Side-chain swaps in a minibinder against a metallophosphoesterase

Target metallophosphoesterase sequence: MYYIIGDVHGEYNTLMRLVEKLPSDAKLIFVGDLIDRGSRSAEVVKFVREGGHGCVMGNHEEMMTGYGSSFALFIEQNEPIKTYNSWYSNGGIATLKSYGLITLQEGKPVVALDAKERLEIFKEDICWMRSLPLYIQLDIDHSSGKPVVVSHAPIATVWGMRYSDAMYKTFAEMALWNRREPDENAPIFNIFGHTVTPYGADVQPHYVNIDTGCYMSEHGYGMLSAYCVETGEVVSEKRVEKRR

Starting binder sequence: MFRSEYLSRFDRRLKELFDEYVFDEDSDISEEEFKALLLEILDDSDDDDDDDKLEAVDFYLFLWIQDKKQRKKKKK

Folding the sequences together gives this model.
Amino acid sequence: MYYIIGDVHGEYNTLMRLVEKLPSDAKLIFVGDLIDRGSRSAEVVKFVREGGHGCVMGNHEEMMTGYGSSFALFIEQNEPIKTYNSWYSNGGIATLKSYGLITLQEGKPVVALDAKERLEIFKEDICWMRSLPLYIQLDIDHSSGKPVVVSHAPIATVWGMRYSDAMYKTFAEMALWNRREPDENAPIFNIFGHTVTPYGADVQPHYVNIDTGCYMSEHGYGMLSAYCVETGEVVSEKRVEKRR
Amino acid sequence: MFRSEYLSRFDRRLKELFDEYVFDEDSDISEEEFKALLLEILDDSDDDDDDDKLEAVDFYLFLWIQDKKQRKKKKK
Repeated sequence: MYYIIGDVHGEYNTLMRLVEKLPSDAKLIFVGDLIDRGSRSAEVVKFVREGGHGCVMGNHEEMMTGYGSSFALFIEQNEPIKTYNSWYSNGGIATLKSYGLITLQEGKPVVALDAKERLEIFKEDICWMRSLPLYIQLDIDHSSGKPVVVSHAPIATVWGMRYSDAMYKTFAEMALWNRREPDENAPIFNIFGHTVTPYGADVQPHYVNIDTGCYMSEHGYGMLSAYCVETGEVVSEKRVEKRR
Repeated sequence: MFRSEYLSRFDRRLKELFDEYVFDEDSDISEEEFKALLLEILDDSDDDDDDDKLEAVDFYLFLWIQDKKQRKKKKK
């Protein structure tokens, strides 16, 4: 059975507890945003990559592939800063810490003295992230008769563009950044994350938003959720990582 | 990719600061002036993630200082 897992954002301990609740033969597919904000992004990536689980690219993986590569060049080659790197303000520092590339000096983030020695695993994970698809169409249909399609962000409105060379950039941007929910005339049953939904997964006849805001502390969030495609069941685990 | 269209207000202001004072080779802003501008952007943030944004501001300052040192080495 397919279990579609929402945005993990580095919450490795919560992910391990959620997976323990799932059948041992569950086929896992992640909606992306494995990294950033939470403290154990490198370990989440390792789990998904080494486990051979399904995963689509999220916008945070896109940031790591681009801005993370720029960070590696800065460390290795002392290249001047050429572009603004918004990844650092969008949870990327926590990811860099999880790889041992950034540490604290008097409470402030700095590049670790041994960061060059740690870059090989970081670069290998960037390569893996570049190989991630923008969507996965499952080999089963939804009970409505629609194809089941997993993406990071909603893609129902651009589903017809998925093979167009001319519209590829528009399709990719929507798959990573779109926040507009599908309407009931959508050609697919779309399962996605990206935009947090309060008070549990948003399960509708024509879509599922499985991003229950695992990294967040606000009331109504703070859960990691899995959606079973065949049964419609949602399994959730409350965030277990401690705050200060 | 159209990242600028998806930048937060905080990130857009930071990008403008970098474009004006970091990436302009003629800029001669002092460390104190740059830090003051970073803190002004942080104070104007409406985002509830203030701890993460403070950490980012500290790291942007660290990177700017390192970049300024590298530029001085090249001019010698």

All structures and outcomes described here are computed predictions, not experimental measurements.

The first step applies Y6->S, F62->P and L63->I to the starting binder, which serves as the template, and makes for a far worse predicted binder. In the template, loop residue Y6 rests on target W177, while in the third helix F62 covers target V110 and V111 and L63 lies against target F74 and Y88. The variant has no reliable pose, so its contacts cannot be read. Proline inside a helix removes a backbone hydrogen-bond donor and is a plausible cause, but the loss of the Y6 ring and the branching of isoleucine may also contribute.

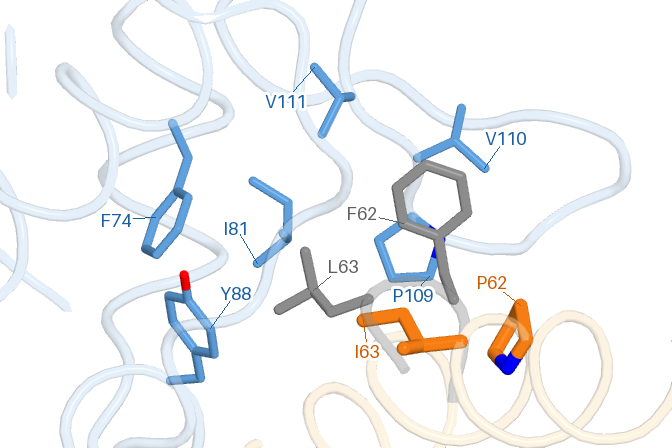
Binder swaps L63->I and F62->P near target F74, Y88, V110 and V111, with old side chains in gray, new ones in orange and target residues in blue. In every panel, a dashed line is a polar contact in that particular model; the description keeps to bonds found in a majority of the models.

The second step, F2->V, lowers predicted affinity. F2, in the binder's N-terminal loop, lies against target E173, whereas the smaller valine only grazes target W177. The binder shifts: L7 replaces Y6 against target W177, and D11 exchanges its hydrogen bonds to target Y84 and S89 for one to the backbone of target S86. The cost may come from this rearrangement more than from the missing ring. The template is unchanged.

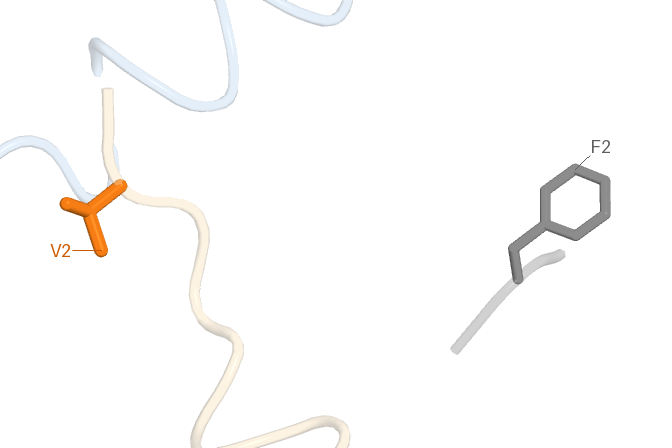
F2->V, with the old binder laid onto the new pose and no target residue near enough to be drawn.

Next, F23->A, Y60->F and D67->A together are expected to weaken the complex. All three positions face the target loop from I81 to N85. F23 spreads across target I81, K82, T83 and Y84, while alanine hardly reaches K82. F60 keeps ring contact with target Y84 and Y88, but lacks the hydroxyl that bonds to Y84 and the N85 backbone. A67 gives up the hydrogen bond to the target I81 backbone. Binder F18 moves onto part of the vacated surface, evidently without making up for these losses, and the swaps are dropped.

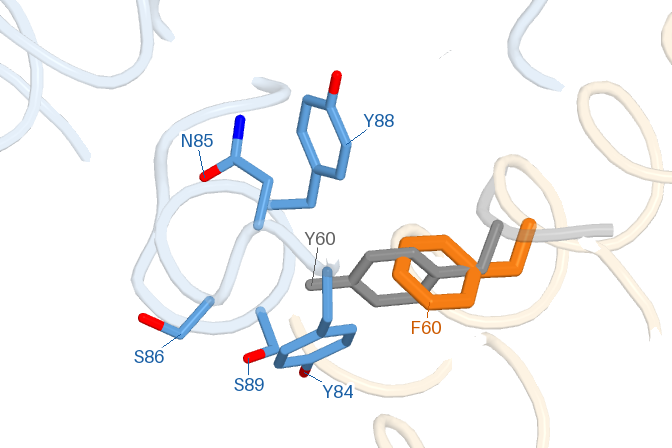
Y60->F beside target Y84, N85 and Y88.

The combination of F59->V, Q66->W and D67->I, all in the third helix, is likely a setback. F59 fills a largely hydrophobic pocket formed by target F71, Y88, I93, I102 and P109 to V111, of which valine reaches only Y88, I93 and P109. W66 adds contact with target F74, N78 and P80, where glutamine only brushed F74. I67 touches target P80 but cannot hydrogen bond to the I81 backbone. The pose shifts, and the added nonpolar surface does not appear to repay an underfilled pocket and a lost bond.

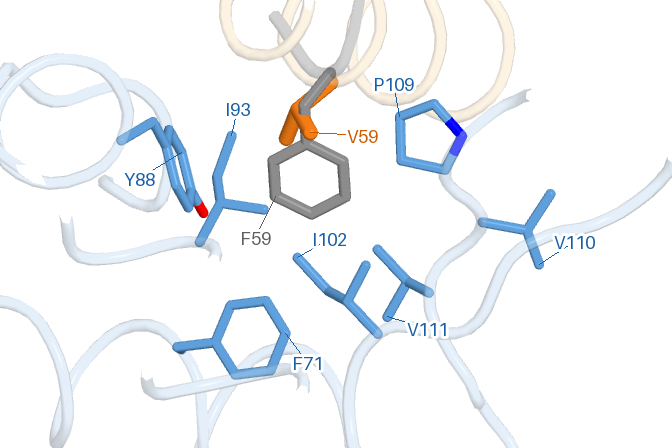
F59->V among target F71, Y88, I93, I102 and P109 to V111.

D11->F weakens binding in the model. From the first helix, the D11 carboxylate hydrogen bonds to target Y84, S89 and N90. Phenylalanine can accept none of these bonds and makes only glancing contact with target S86. As the binder shifts, F23 leaves target K82 and T83, and Y60 loses its bond to target Y84. This single swap suggests that a small polar group here helps hold both helices in place, and the template keeps D11.

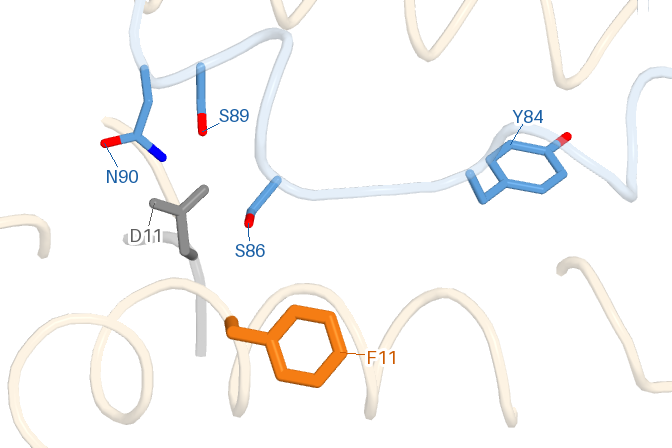
D11->F near target Y84, S86, S89 and N90.

Against the target, F2->K, Y60->W and L63->W make for a much poorer predicted binder. No dependable pose emerges. Y60 and L63 sit about one helical turn apart and both touch target Y88, so two tryptophans may crowd that surface, and W60 also lacks the tyrosine hydroxyl. The part played by lysine, replacing the ring that lay on target E173, is unknown.

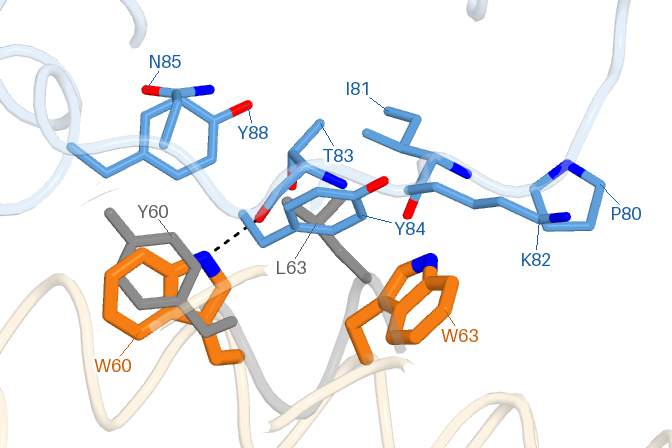
Y60->W and L63->W near target I81, Y84, N85 and Y88.

The next step, L14->M, raises predicted affinity. Both leucine and methionine reach from the first helix to target Y84, and no contacts change elsewhere, so the contacts do not explain the gain. One possibility is that the flexible, unbranched side chain and its polarizable sulfur fit the aromatic ring more closely. The M14 design becomes the template.

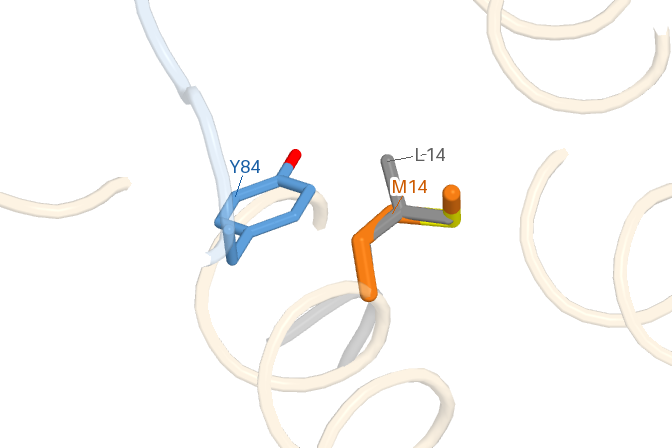
L14->M against target Y84.

R3->W, Y60->L and F62->L are together expected to weaken the complex severely. R3 only skims target E62 and Y67 in this template, and W3 makes a backbone hydrogen bond to that glutamate. L60 still touches target Y84 and Y88 but cannot form the tyrosine's hydrogen bonds, and L62 keeps target V110 while losing V111. The pose moves, separating D11 from its bond to target Y84. Weaker anchoring of the third helix is a reasonable explanation, though no swap is isolated.

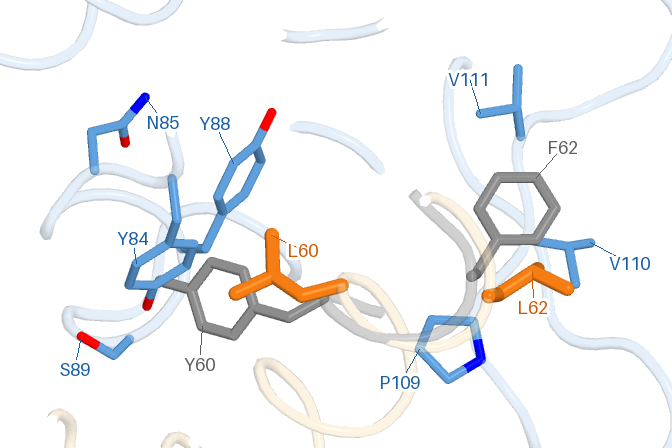
Y60->L and F62->L near target Y84, Y88, V110 and V111.

Y60->M alone is likely a setback. Methionine retains contact with target Y88 but loses both the contact with Y84 and the hydrogen bonds to Y84 and the N85 backbone. Binder D11 again loses its bond to target Y84, and F10 leaves target S89. Hydrophobic bulk therefore seems insufficient at position 60, where tyrosine supplies a ring and a hydroxyl together. Y60 stays.

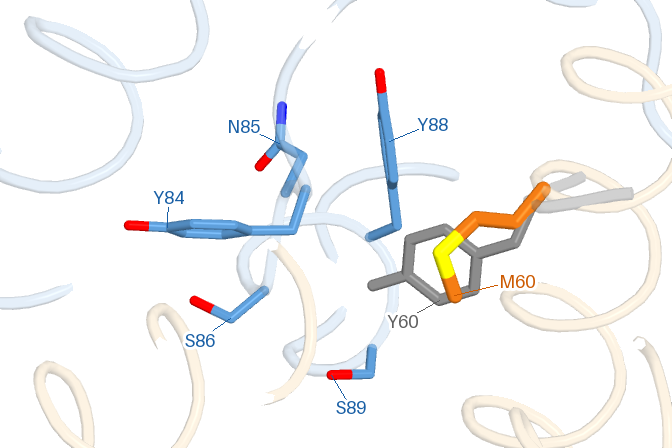
Y60->M beside target Y84, N85 and Y88.

F10->L, K15->R and F59->H sharply weaken predicted binding. The model cannot place this variant with confidence. In the template, F10 rests on target S89, K15 lies along target Y84, and F59 occupies the hydrophobic pocket. Histidine is smaller and more polar than phenylalanine and is probably costly to bury among the target's isoleucines and valines, although the two first-helix swaps may share the blame.

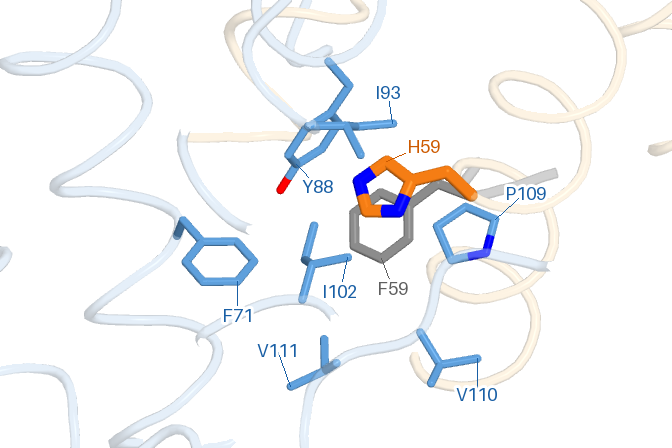
F59->H, with the variant laid onto the earlier design's pose, among target F71, Y88, I93, I102 and V111.

The set R3->H, F23->R and F62->L makes for a worse binder in the prediction. H3 finds target W177, a closer contact than the arginine had. R23, however, scarcely touches target K82, whose positive charge it shares, and abandons the rest of the loop that phenylalanine covered. L62 once more falls short of target V111. Binder F18 moves onto target I81 to T83, but the lost aromatic coverage appears to outweigh these gains, and the template stands.

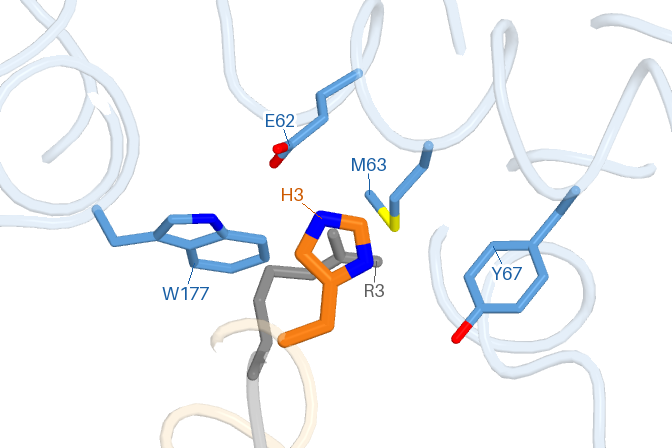
R3->H near target E62, M63, Y67 and W177.

M14->F lowers computed affinity. The ring lies against target S86 instead of Y84, while binder F10 loses target S89 and D11 loses its hydrogen bond to target N90. Taken with the leucine result, this suggests that position 14 responds to shape more than to size, with a rigid ring disturbing its neighbors where methionine can adapt. M14 is retained.

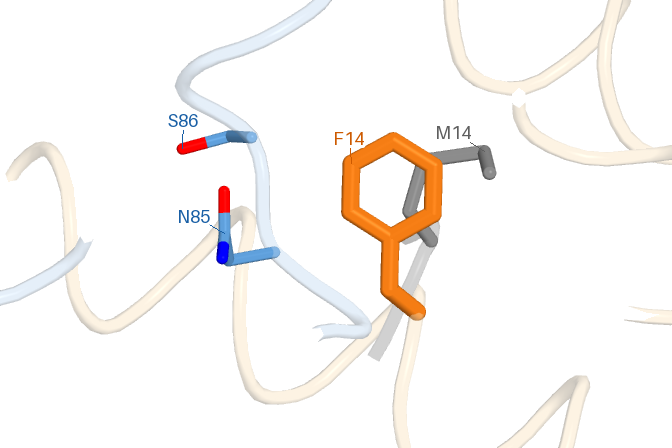
M14->F near target N85 and S86, with the old binder laid onto the new pose.

L63->Q is expected to strengthen the complex. Glutamine preserves the leucine's contacts with target F74 and Y88, extends to target I81, and adds a hydrogen bond to Y88. Binder A56 also settles against target Y88, and Y60 against target N85. The site looks hydrophobic, but the tyrosine offers a polar partner that a neutral amide can use, which probably accounts for the gain. Q63 joins M14 in the template.

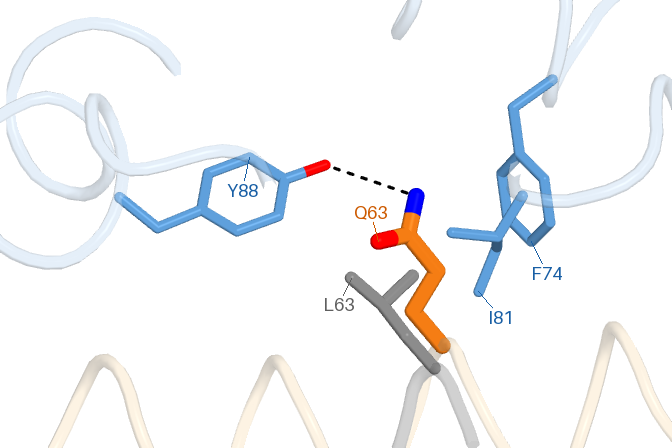
L63->Q among target F74, I81 and Y88.

Q70->E likely makes little difference. Near the end of the third helix, both side chains rest on target N78, and the added charge gains no salt bridge. Binder E5 comes close to the like-charged target E173, with no evident net effect. The template keeps Q70.

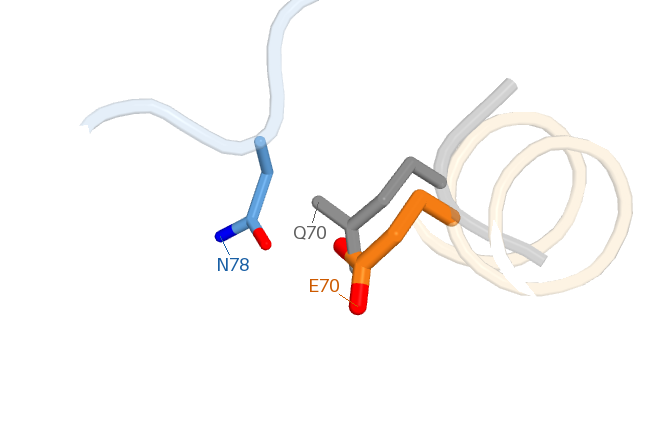
Q70->E beside target N78.

F23->L, F59->T and Q63->K greatly weaken modelled binding. The variant yields no credible pose. The swaps remove the ring that covers target I81 to T83, put a small polar residue in the hydrophobic pocket, and replace the amide bonded to target Y88 with a charge. Each could be harmful, and their effects cannot be separated.

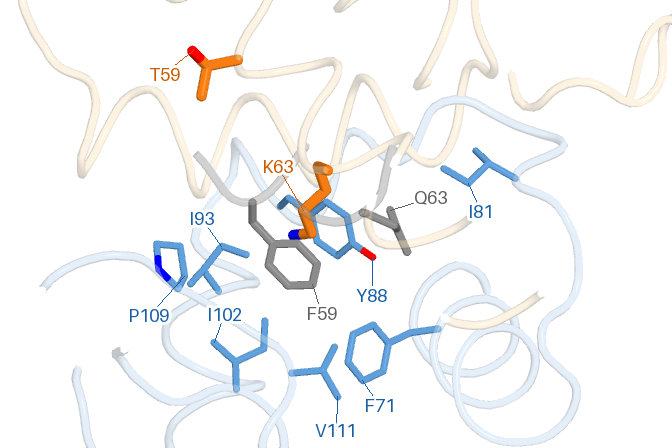
F59->T and Q63->K, with the variant laid onto the earlier design's pose, near target F71, I81, Y88 and I93.

Against the target, F2->V, L54->R and E55->D make for a better predicted binder. V2 leaves target E173 for M63, Y67 and W177, a more suitable setting for a nonpolar group, and its backbone hydrogen bonds to target Y67. Binder Y6 now bonds to target E173. In the third helix, D55 keeps contact with target I93, gives up P109, and exchanges a salt bridge with target K97 for one with R244. Position 54 has no lasting target contact before or after. Because F2->V alone was unfavorable in the starting binder, its value seems to depend on context, and no single swap can be credited. All three enter the template.

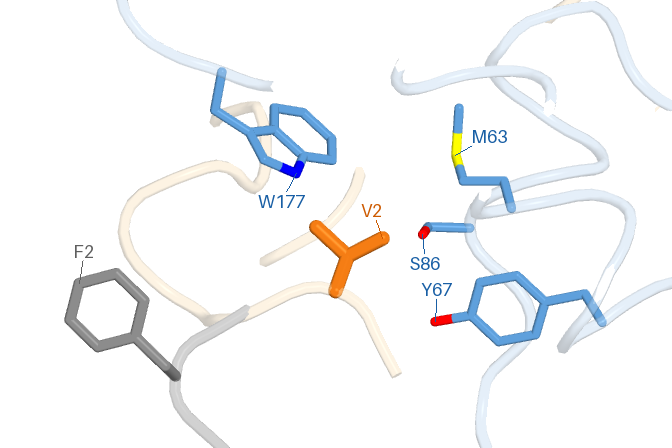
F2->V near target M63, Y67 and W177, with the old binder laid onto the new pose.

D67->K reduces predicted affinity. Aspartate lies against target I81 and hydrogen bonds to its backbone, presumably accepting from the amide NH. Lysine cannot act as an acceptor and hardly touches that residue. Nothing else changes, which points to this bond as the useful feature, also missing from the earlier alanine and isoleucine variants. D67 stays.

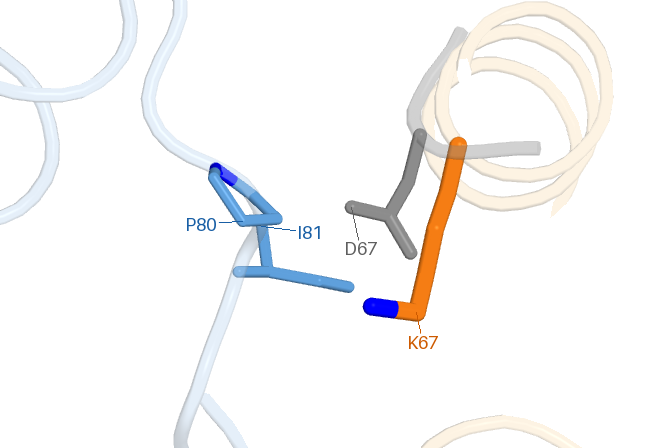
D67->K near target P80 and I81.

Q70->A is expected to leave the complex about as stable as before. Alanine loses most of the contact with target N78 at no apparent cost. Together with the glutamate result, this suggests that position 70 contributes little, and the template is not altered.

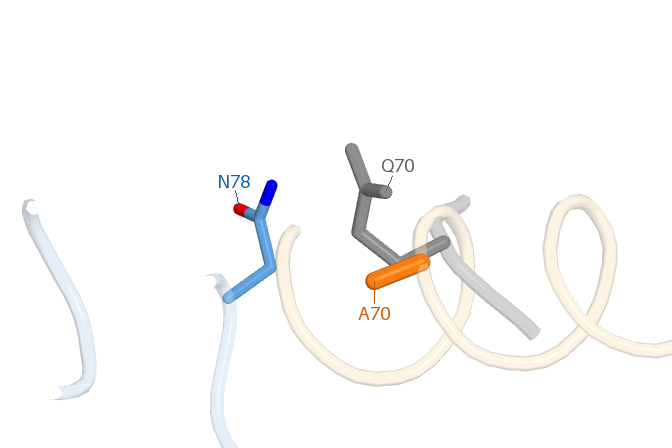
Q70->A beside target N78.

The best design overall carries F2->V, L14->M, L54->R, E55->D and L63->Q. It is predicted to bind far better than the starting binder, with a confidently modelled interface.

Final binder sequence: MVRSEYLSRFDRRMKELFDEYVFDEDSDISEEEFKALLLEILDDSDDDDDDDKRDAVDFYLFQWIQDKKQRKKKKK

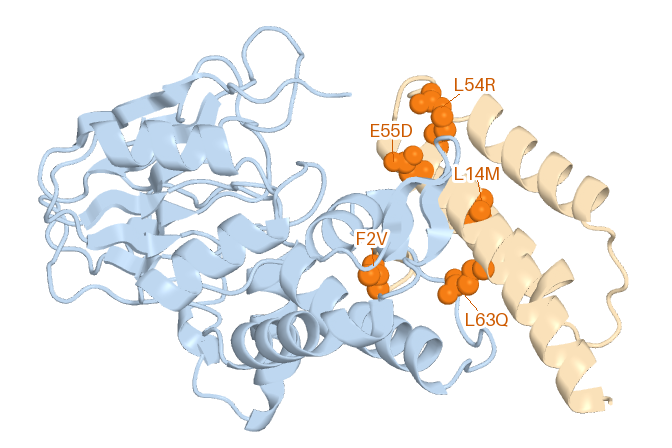
The final complex, with the target in pale blue, the binder in pale orange and side chains that differ from the start as orange spheres.

The predictions favor a binder that surrounds target Y84 and Y88 and satisfies the polar groups around them. Single swaps give the clearest support: aspartate at binder position 11 for target Y84, S89 and N90, flexible methionine at 14 on Y84, tyrosine at 60 for Y84 and the N85 backbone, glutamine at 63 for Y88, and aspartate at 67 for the I81 backbone. Combined swaps suggest keeping phenylalanine at 59 in the hydrophobic pocket, at 23 over target I81 to Y84, and at 62 on target V110 and V111. At the edges, V2 near target W177 and D55 near target R244 are favored only as part of a set with R54, and position 70 tolerates changes in size and charge. The predictions argue against phenylalanine at 11 or 14, side chains without the hydroxyl at 60, and lysine at 67. With less certainty, they also disfavor small or polar residues at 23 and 59, proline at 62, and paired tryptophans at 60 and 63.